The starting design was an 81-residue minibinder that laid two helices against basic phospholipase A2 PC17 from the sea krait Laticauda laticaudata.

Target: NLIQFTYLIECANKGRRTSFNYADYGCYCGIGGSGTPVDKLDRCCKTHDECYAQAEKKGCYPKLTMYNYYCGEGGPYCNSKTECQRFVCDCDVRAADCFARYPYNNKNYNINTSKRCK

Starting binder: GPLTRAEILELAKQLVQFDAVLEQAKREHRDAKAAGAPPRKVKLLGRFVKTFKRDLGKVEREASQVSPEELEAIKEGFRQQ

This is the structural model for those sequences.
């Protein structure tokens, strides 16, 4: 679920950045879902949005699904057993790792999506 | 087609978990406000509460082949296991 996703984000970032910094970033992170991503971090969010859309097509509930995961030295890992739990957890781990890989640009937080995300 | 009885029971079991997720979000949102947490955190948690309420409502409508009263009785059975 989305609460667990915030824990995975913080696991992958190893405390360097809090999860709520990703909640309103670029065109795709948080609210929104249109236009050209503003940077590689925003592309991570677009991919995550598409992964959730695929989960919903399968009959899963990605925002609510409780899955099993742990935070190891190499970052977050999934150990969920059901198809929906595993699929959704994988969406979240991939995004959390993706967020940790690319620079965070403060100028891309809280942008005017109605003007810039067309 | 219509959900089978087994599918309705499985969905009700998931709904019990989803109810707990919503209650967790409500608690975290209240606690963050009371603690004076960063505005971005309070805003995110409030958004989670709204999102979870909306999505939970959609799941409950998918189970609506049984009455709301029957659905709640099935859910209560799972809570007590």
């Amino acid at each position: 679920n989305l609460i667990q996703f915030t824990y995975l984000i913080e696991c992958a970032n190893k405390g360097r950045r809090t999860s709520f910094n990703y909640a309103d970033y670029g065109c795709y992170c948080g609210i929104g879902g249109s236009g050209t991503p503003v940077d590689k971090l925003d592309r991570c969010c677009k991919t995550h949005d598409e992964c959730y859309a695929q989960a919903e097509k399968k009959g899963c509930y990605p925002k609510l699904t409780m899955y099993n995961y742990y935070c190891g030295e190499g970052g977050p890992y999934c150990n969920s057993k059901t198809e929906c739990q595993r699929f959704v957890c994988d969406c979240d781990v991939r995004a959390a790792d993706c967020f940790a890989r690319y620079p965070y640009n403060n100028k891309n937080y809280n942008i005017n999506t109605s003007k810039r995300c067309k | 087609g219509p959900l089978t009885r087994a599918e309705i029971l499985e969905l009700a079991k998931q709904l019990v978990q989803f109810d707990a997720v919503l209650e967790q979000a409500k608690r975290e949102h209240r606690d963050a406000k009371a603690a004076g947490a960063p505005p971005r955190k309070v805003k995110l948690l409030g958004r989670f509460v709204k999102t979870f309420k909306r999505d939970l409502g959609k799941v409950e409508r998918e189970a609506s082949q049984v009455s709301p009263e029957e659905l709640e009785a099935i859910k209560e059975g799972f809570r007590q296991q």

On the binder's second helix, F48 and F52 covered the target's L2 and I3, while R40, K41 and L44 gathered around target F20. Both helices met the target loop carrying Y61, K63 and L64. All structures and binding effects here were predicted from computer models, not measured. Each mutant was built on the best design so far, called the template.

## D55E

What D55E did, basically, was boost predicted binding. On the binder's second helix, aspartate had rested against target L64. Glutamate, one carbon longer, kept that contact and formed a salt bridge with target K63, which probably outweighed its closeness to the target's negative E56. Binder Q14 also settled against target Y61. This mutant became the template.

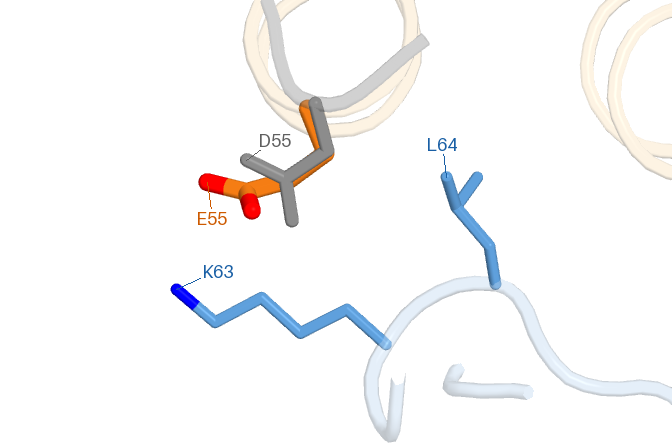
D55E, with the old side chain in gray, the new one in orange, and target K63 and L64 in blue. Here and below, any dashes link polar atoms that lie close in one sampled model; a bond that most other predictions lack is treated as absent in the text.

## R47K

Compared with the template, the binder carrying R47K showed essentially no change in predicted affinity. Lysine kept this second-helix position against target I31 but lost arginine's hydrogen bond to the target's A23 backbone, suggesting that the bond contributed little. R47 stayed.

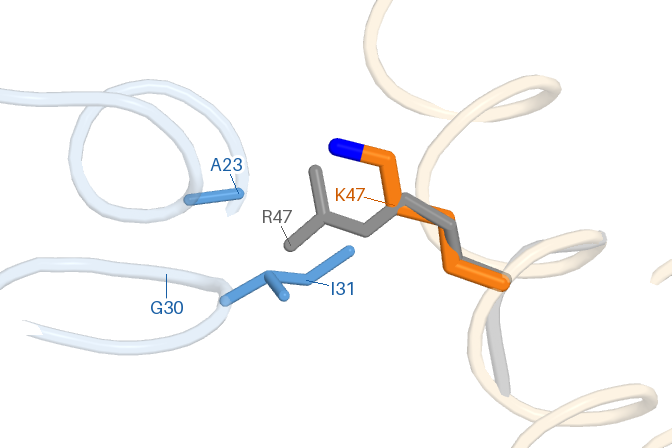
R47K beside target A23, G30 and I31.

## F48Y

Given F48Y, the mutant was expected to bind about as well as the template. Tyrosine covered the same target residues, L2, I3 and T6, and its hydroxyl gained no hydrogen bond to the target. Elsewhere, binder F52 reached target N1, and binder R40 lost its hydrogen bond to target Y109. The template kept F48.

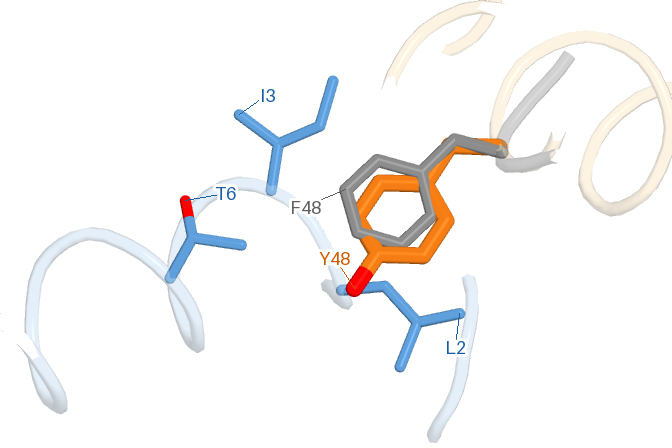
F48Y against target L2, I3 and T6.

## L11M+F18L

Within the binder's first helix, L11M+F18L sharply decreased predicted affinity. L11 had touched target Y61, and F18 both Y61 and L64. The mutant could not be placed reliably, so its contacts are unknown. Losing the broad aromatic ring is a plausible cause, but the two mutations were not separated. Both were dropped.

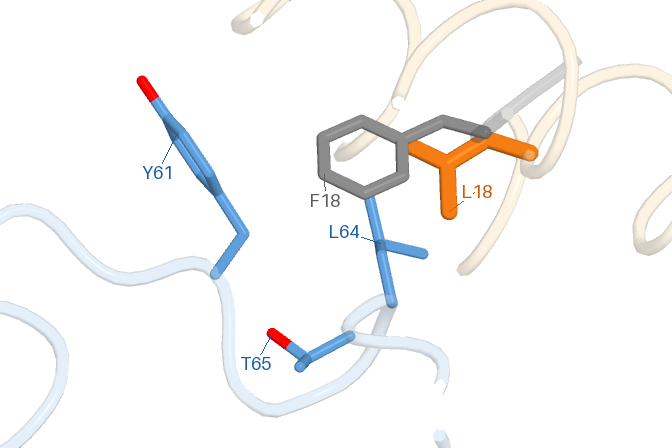
F18L with target Y61, L64 and T65.

## V21K+E28Y

What V21K+E28Y did was greatly reduce predicted binding. In the template's first helix, V21 sat against target N1 and M66, while E28 touched target I3 and hydrogen-bonded to Y7. No trustworthy model of the new complex emerged. A charge at 21 or a bulky ring at 28 may have fitted poorly, and neither was kept.

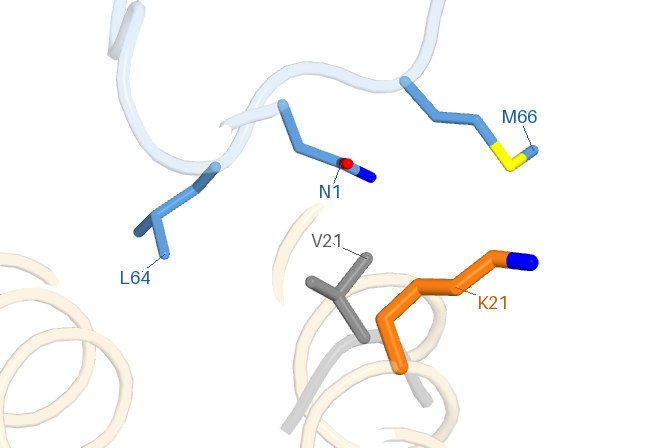
V21K near target N1, L64 and M66.

## L11K+E62Y

Relative to the template, the binder carrying L11K+E62Y showed a loss of predicted affinity. These positions approached target Y61 from different helices. K11 replaced a nonpolar contact with a hydrogen bond, but Y62 gave up glutamate's hydrogen bond and only grazed the ring, and binder Q14 lost contact with it too. A looser hold on Y61 may explain the result. The pair was set aside.

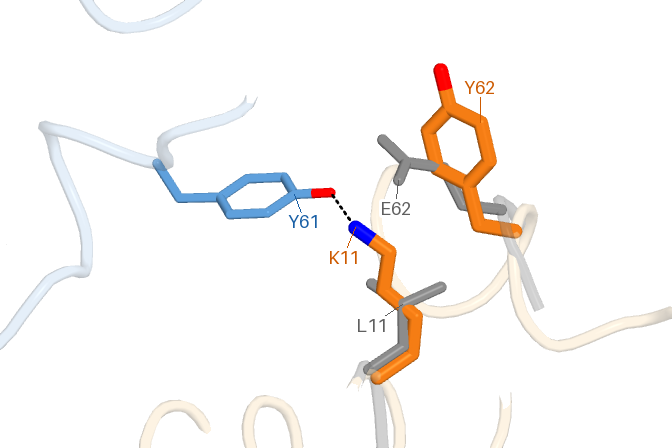
L11K+E62Y around target Y61.

## V59I

With V59I, the mutant was expected to roughly equal the template in binding. Both side chains leaned on target Y61 from the second helix, and the extra carbon brought no evident benefit. Binder Q14 and E62 stopped packing against that ring, while binder R47 drew closer to target A23. V59 remained.

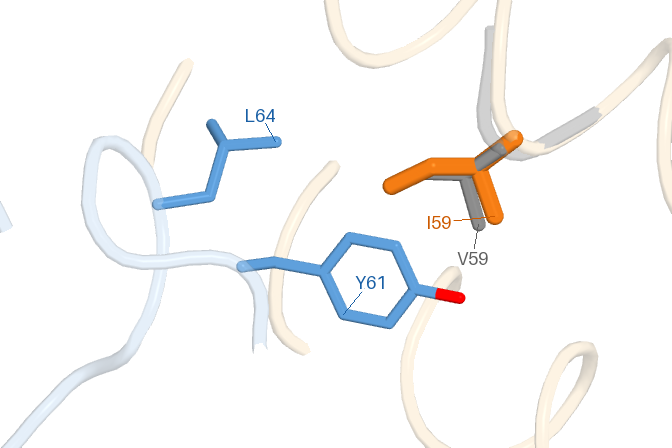
V59I beside target Y61 and L64.

## T51I

In the binder's second helix, T51I did not appreciably alter predicted affinity. Threonine had only brushed target L2 and K63, whereas isoleucine made a firm nonpolar contact with L2. Binder Q14 lost touch with target Y61, possibly offsetting the gain. The template was unchanged.

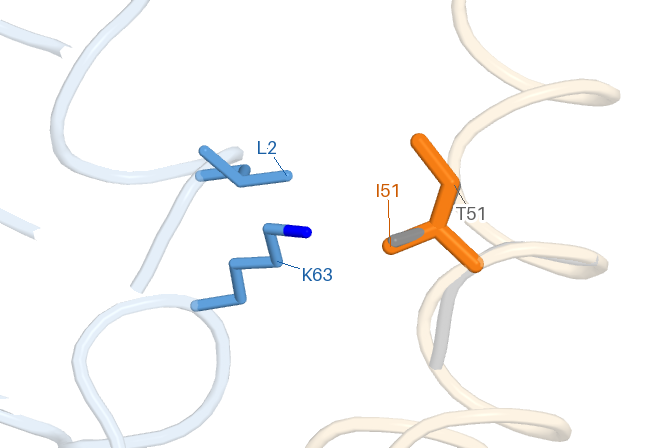
T51I with target L2 and K63.

## E55L

The effect of E55L was to reduce predicted binding. Leucine still lay against target K63 and L64 but could not form a salt bridge, and binder Q14 and E62 no longer packed against target Y61. Since glutamate beat both aspartate and leucine, this position seemed to need reach and negative charge together. E55 stayed.

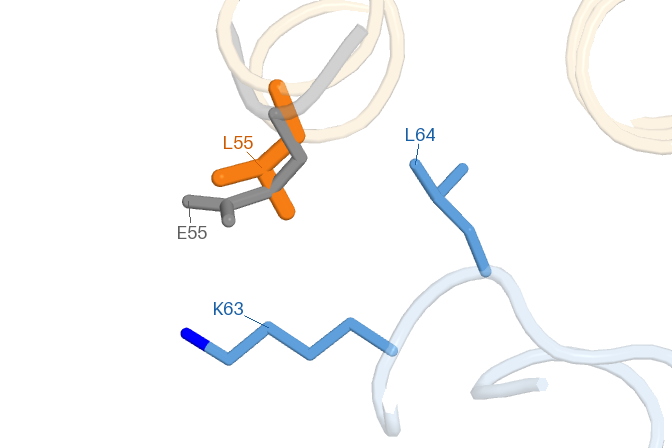
E55L next to target K63 and L64.

## Q14F+R47I

Compared with the template, the binder carrying Q14F+R47I showed a large loss of predicted affinity. F14 still met target Y61 and I47 still met target I31, but the hydrogen bond to the target's A23 backbone disappeared, as did binder E62's packing against Y61. Binder K43 gained a salt bridge to target D24, and binder T51 touched target K63. R47K had shed the same backbone bond harmlessly, so the contacts do not explain so steep a fall. Neither mutation was kept.

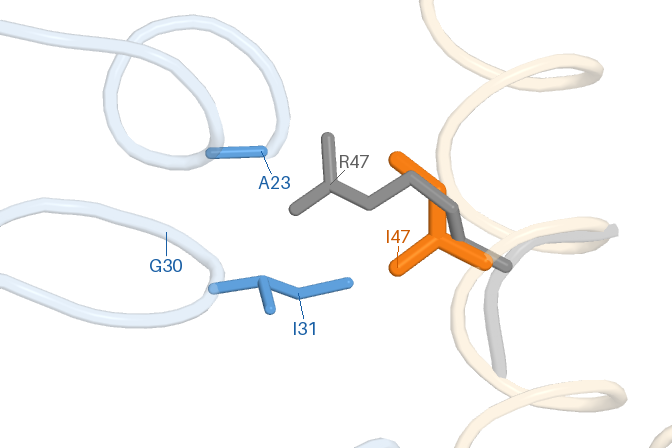
R47I near target A23, G30 and I31.

## K41E+F48L

Given K41E+F48L, the mutant was expected to bind much like the template. E41 stayed against target F20 despite the reversed charge, and the smaller L48 held target L2 and I3 but lost T6. Binder R40 let go of target F20 and Y109, while binder Q17 reached target M66. This end of the second helix appeared forgiving, though the pair was not carried forward.

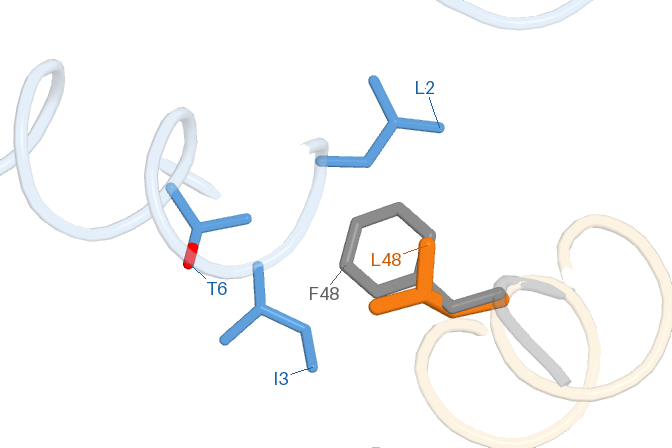
F48L with target L2, I3 and T6.

## K41L

Within the binder, K41L left predicted affinity about where it was. Leucine touched target F20, just as lysine and glutamate had. The ring may simply need a few side-chain carbons to lean on, which all three supply. The template kept K41.

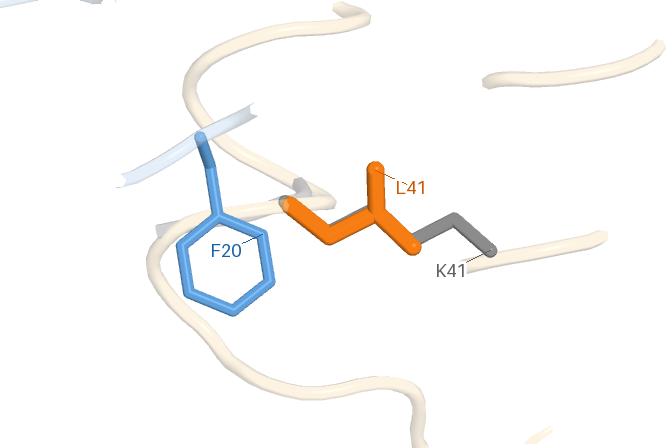
K41L beside target F20.

## F18Y

What F18Y did, basically, was leave predicted binding as it was. The ring stayed on target Y61 and L64 and also reached T65. That addition may have balanced losses elsewhere in the binder: Q14's contact with target Y61, R47's backbone hydrogen bond and E55's salt bridge. F18 was retained.

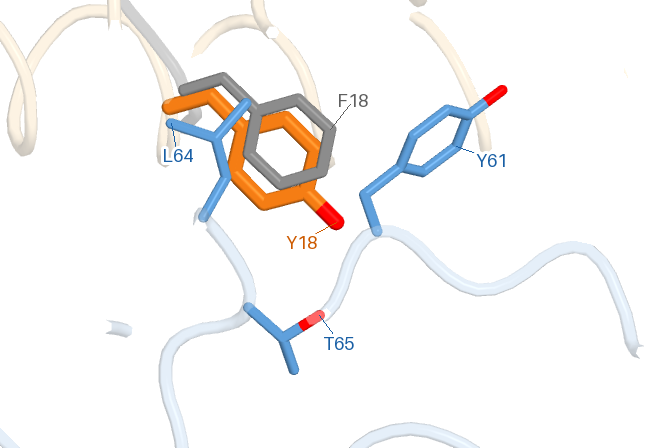
F18Y against target Y61, L64 and T65.

## L11K+E28M

In comparison to the template, the binder carrying L11K+E28M showed a gain in predicted affinity. K11 again hydrogen-bonded to target Y61, although binder E62 stopped packing against that ring. M28 gave up the hydrogen bond to target Y7 but stayed on I3, a nonpolar neighbor that may suit methionine better than glutamate. L11K had now appeared in both a losing and a winning pair, so its partner apparently mattered, but neither mutation was tested alone. This mutant became the template.

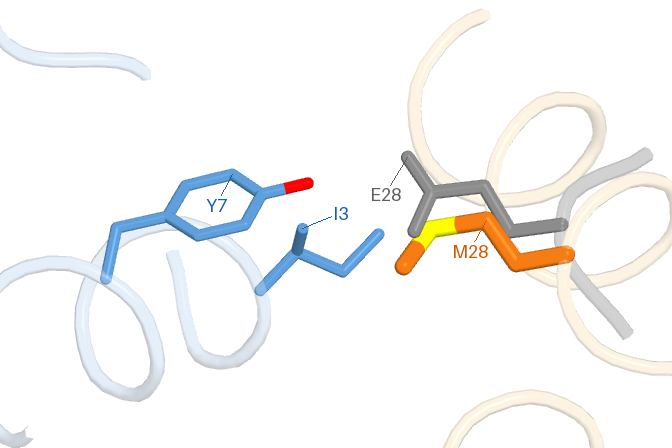
E28M near target I3 and Y7.

## L44F

With L44F, the mutant was expected to bind about as well as the new template. The larger side chain on the second helix kept target F20 and A23 and added T6 and S19. Meanwhile, binder P38 and K41 came off target F20, and binder V21 off target M66, so the changes may have cancelled out. L44 stayed.

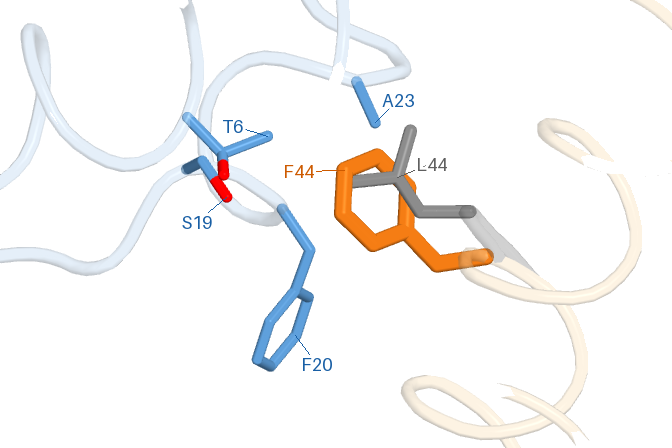
L44F among target T6, S19, F20 and A23.

## Q17E

In the binder's first helix, Q17E made no real difference to predicted affinity. Glutamine had lacked a steady partner, whereas glutamate touched target M66 and hydrogen-bonded to its backbone. Binder F18 also reached target T65, and binder R54 was no longer near the like-charged target K63. These favorable-looking contacts do not explain the flat result, and the mutation was left out.

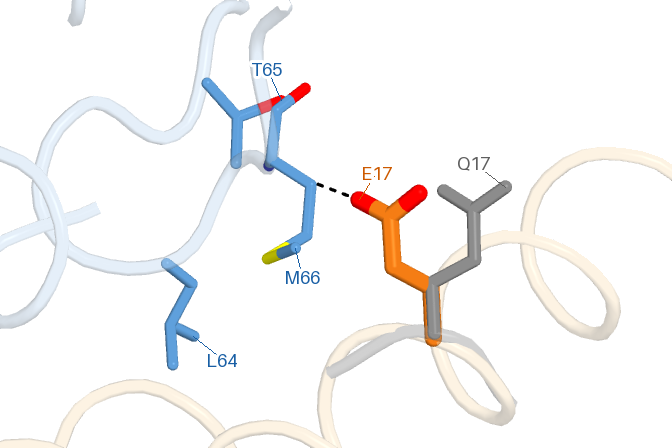
Q17E beside target L64, T65 and M66.

## L56I

What L56I did was boost predicted binding slightly. Leucine on the second helix had scarcely reached target L64, while isoleucine settled against it. The two are the same size but branch at different carbons, so the small gain probably came from shape. The mutation was kept.

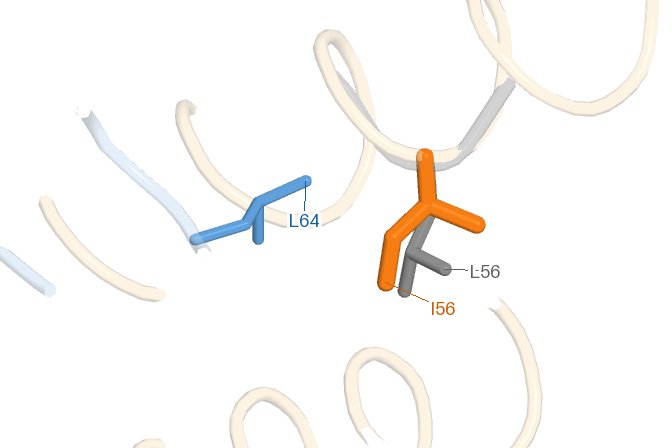
L56I next to target L64.

## What this target wants

The best design combined L11K+E28M+D55E+L56I. It had a confidently modelled interface and was predicted to bind far better than the start.

Final binder: GPLTRAEILEKAKQLVQFDAVLEQAKRMHRDAKAAGAPPRKVKLLGRFVKTFKREIGKVEREASQVSPEELEAIKEGFRQQ

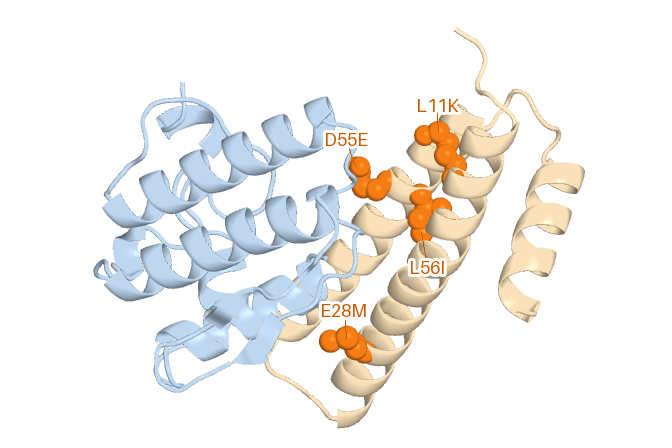
The final complex, with the target in pale blue, the binder in pale orange, and side chains that differ from the start as orange spheres.

The predictions favor a binder that closely surrounds the target's Y61 to L64 loop. That means glutamate at binder position 55 to reach target K63, an aromatic ring at 18 and, by a small margin, isoleucine at 56 against target L64. They also favor hydrogen bonds to target Y61 from binder K11 and E62, with K11 supported only in combination with M28.

On the target's first helix, the favored binder presents nonpolar side chains at 28, 48 and 52, though 48 tolerated some variety, as did 41 beside target F20. Extra bulk at binder positions 44, 51 or 59 brought no predicted benefit.

The predictions argue against shortening binder E55 or making it nonpolar, and against L11K+E62Y. They weigh most heavily against L11M+F18L, V21K+E28Y and Q14F+R47I, although the blame within each pair remains unresolved.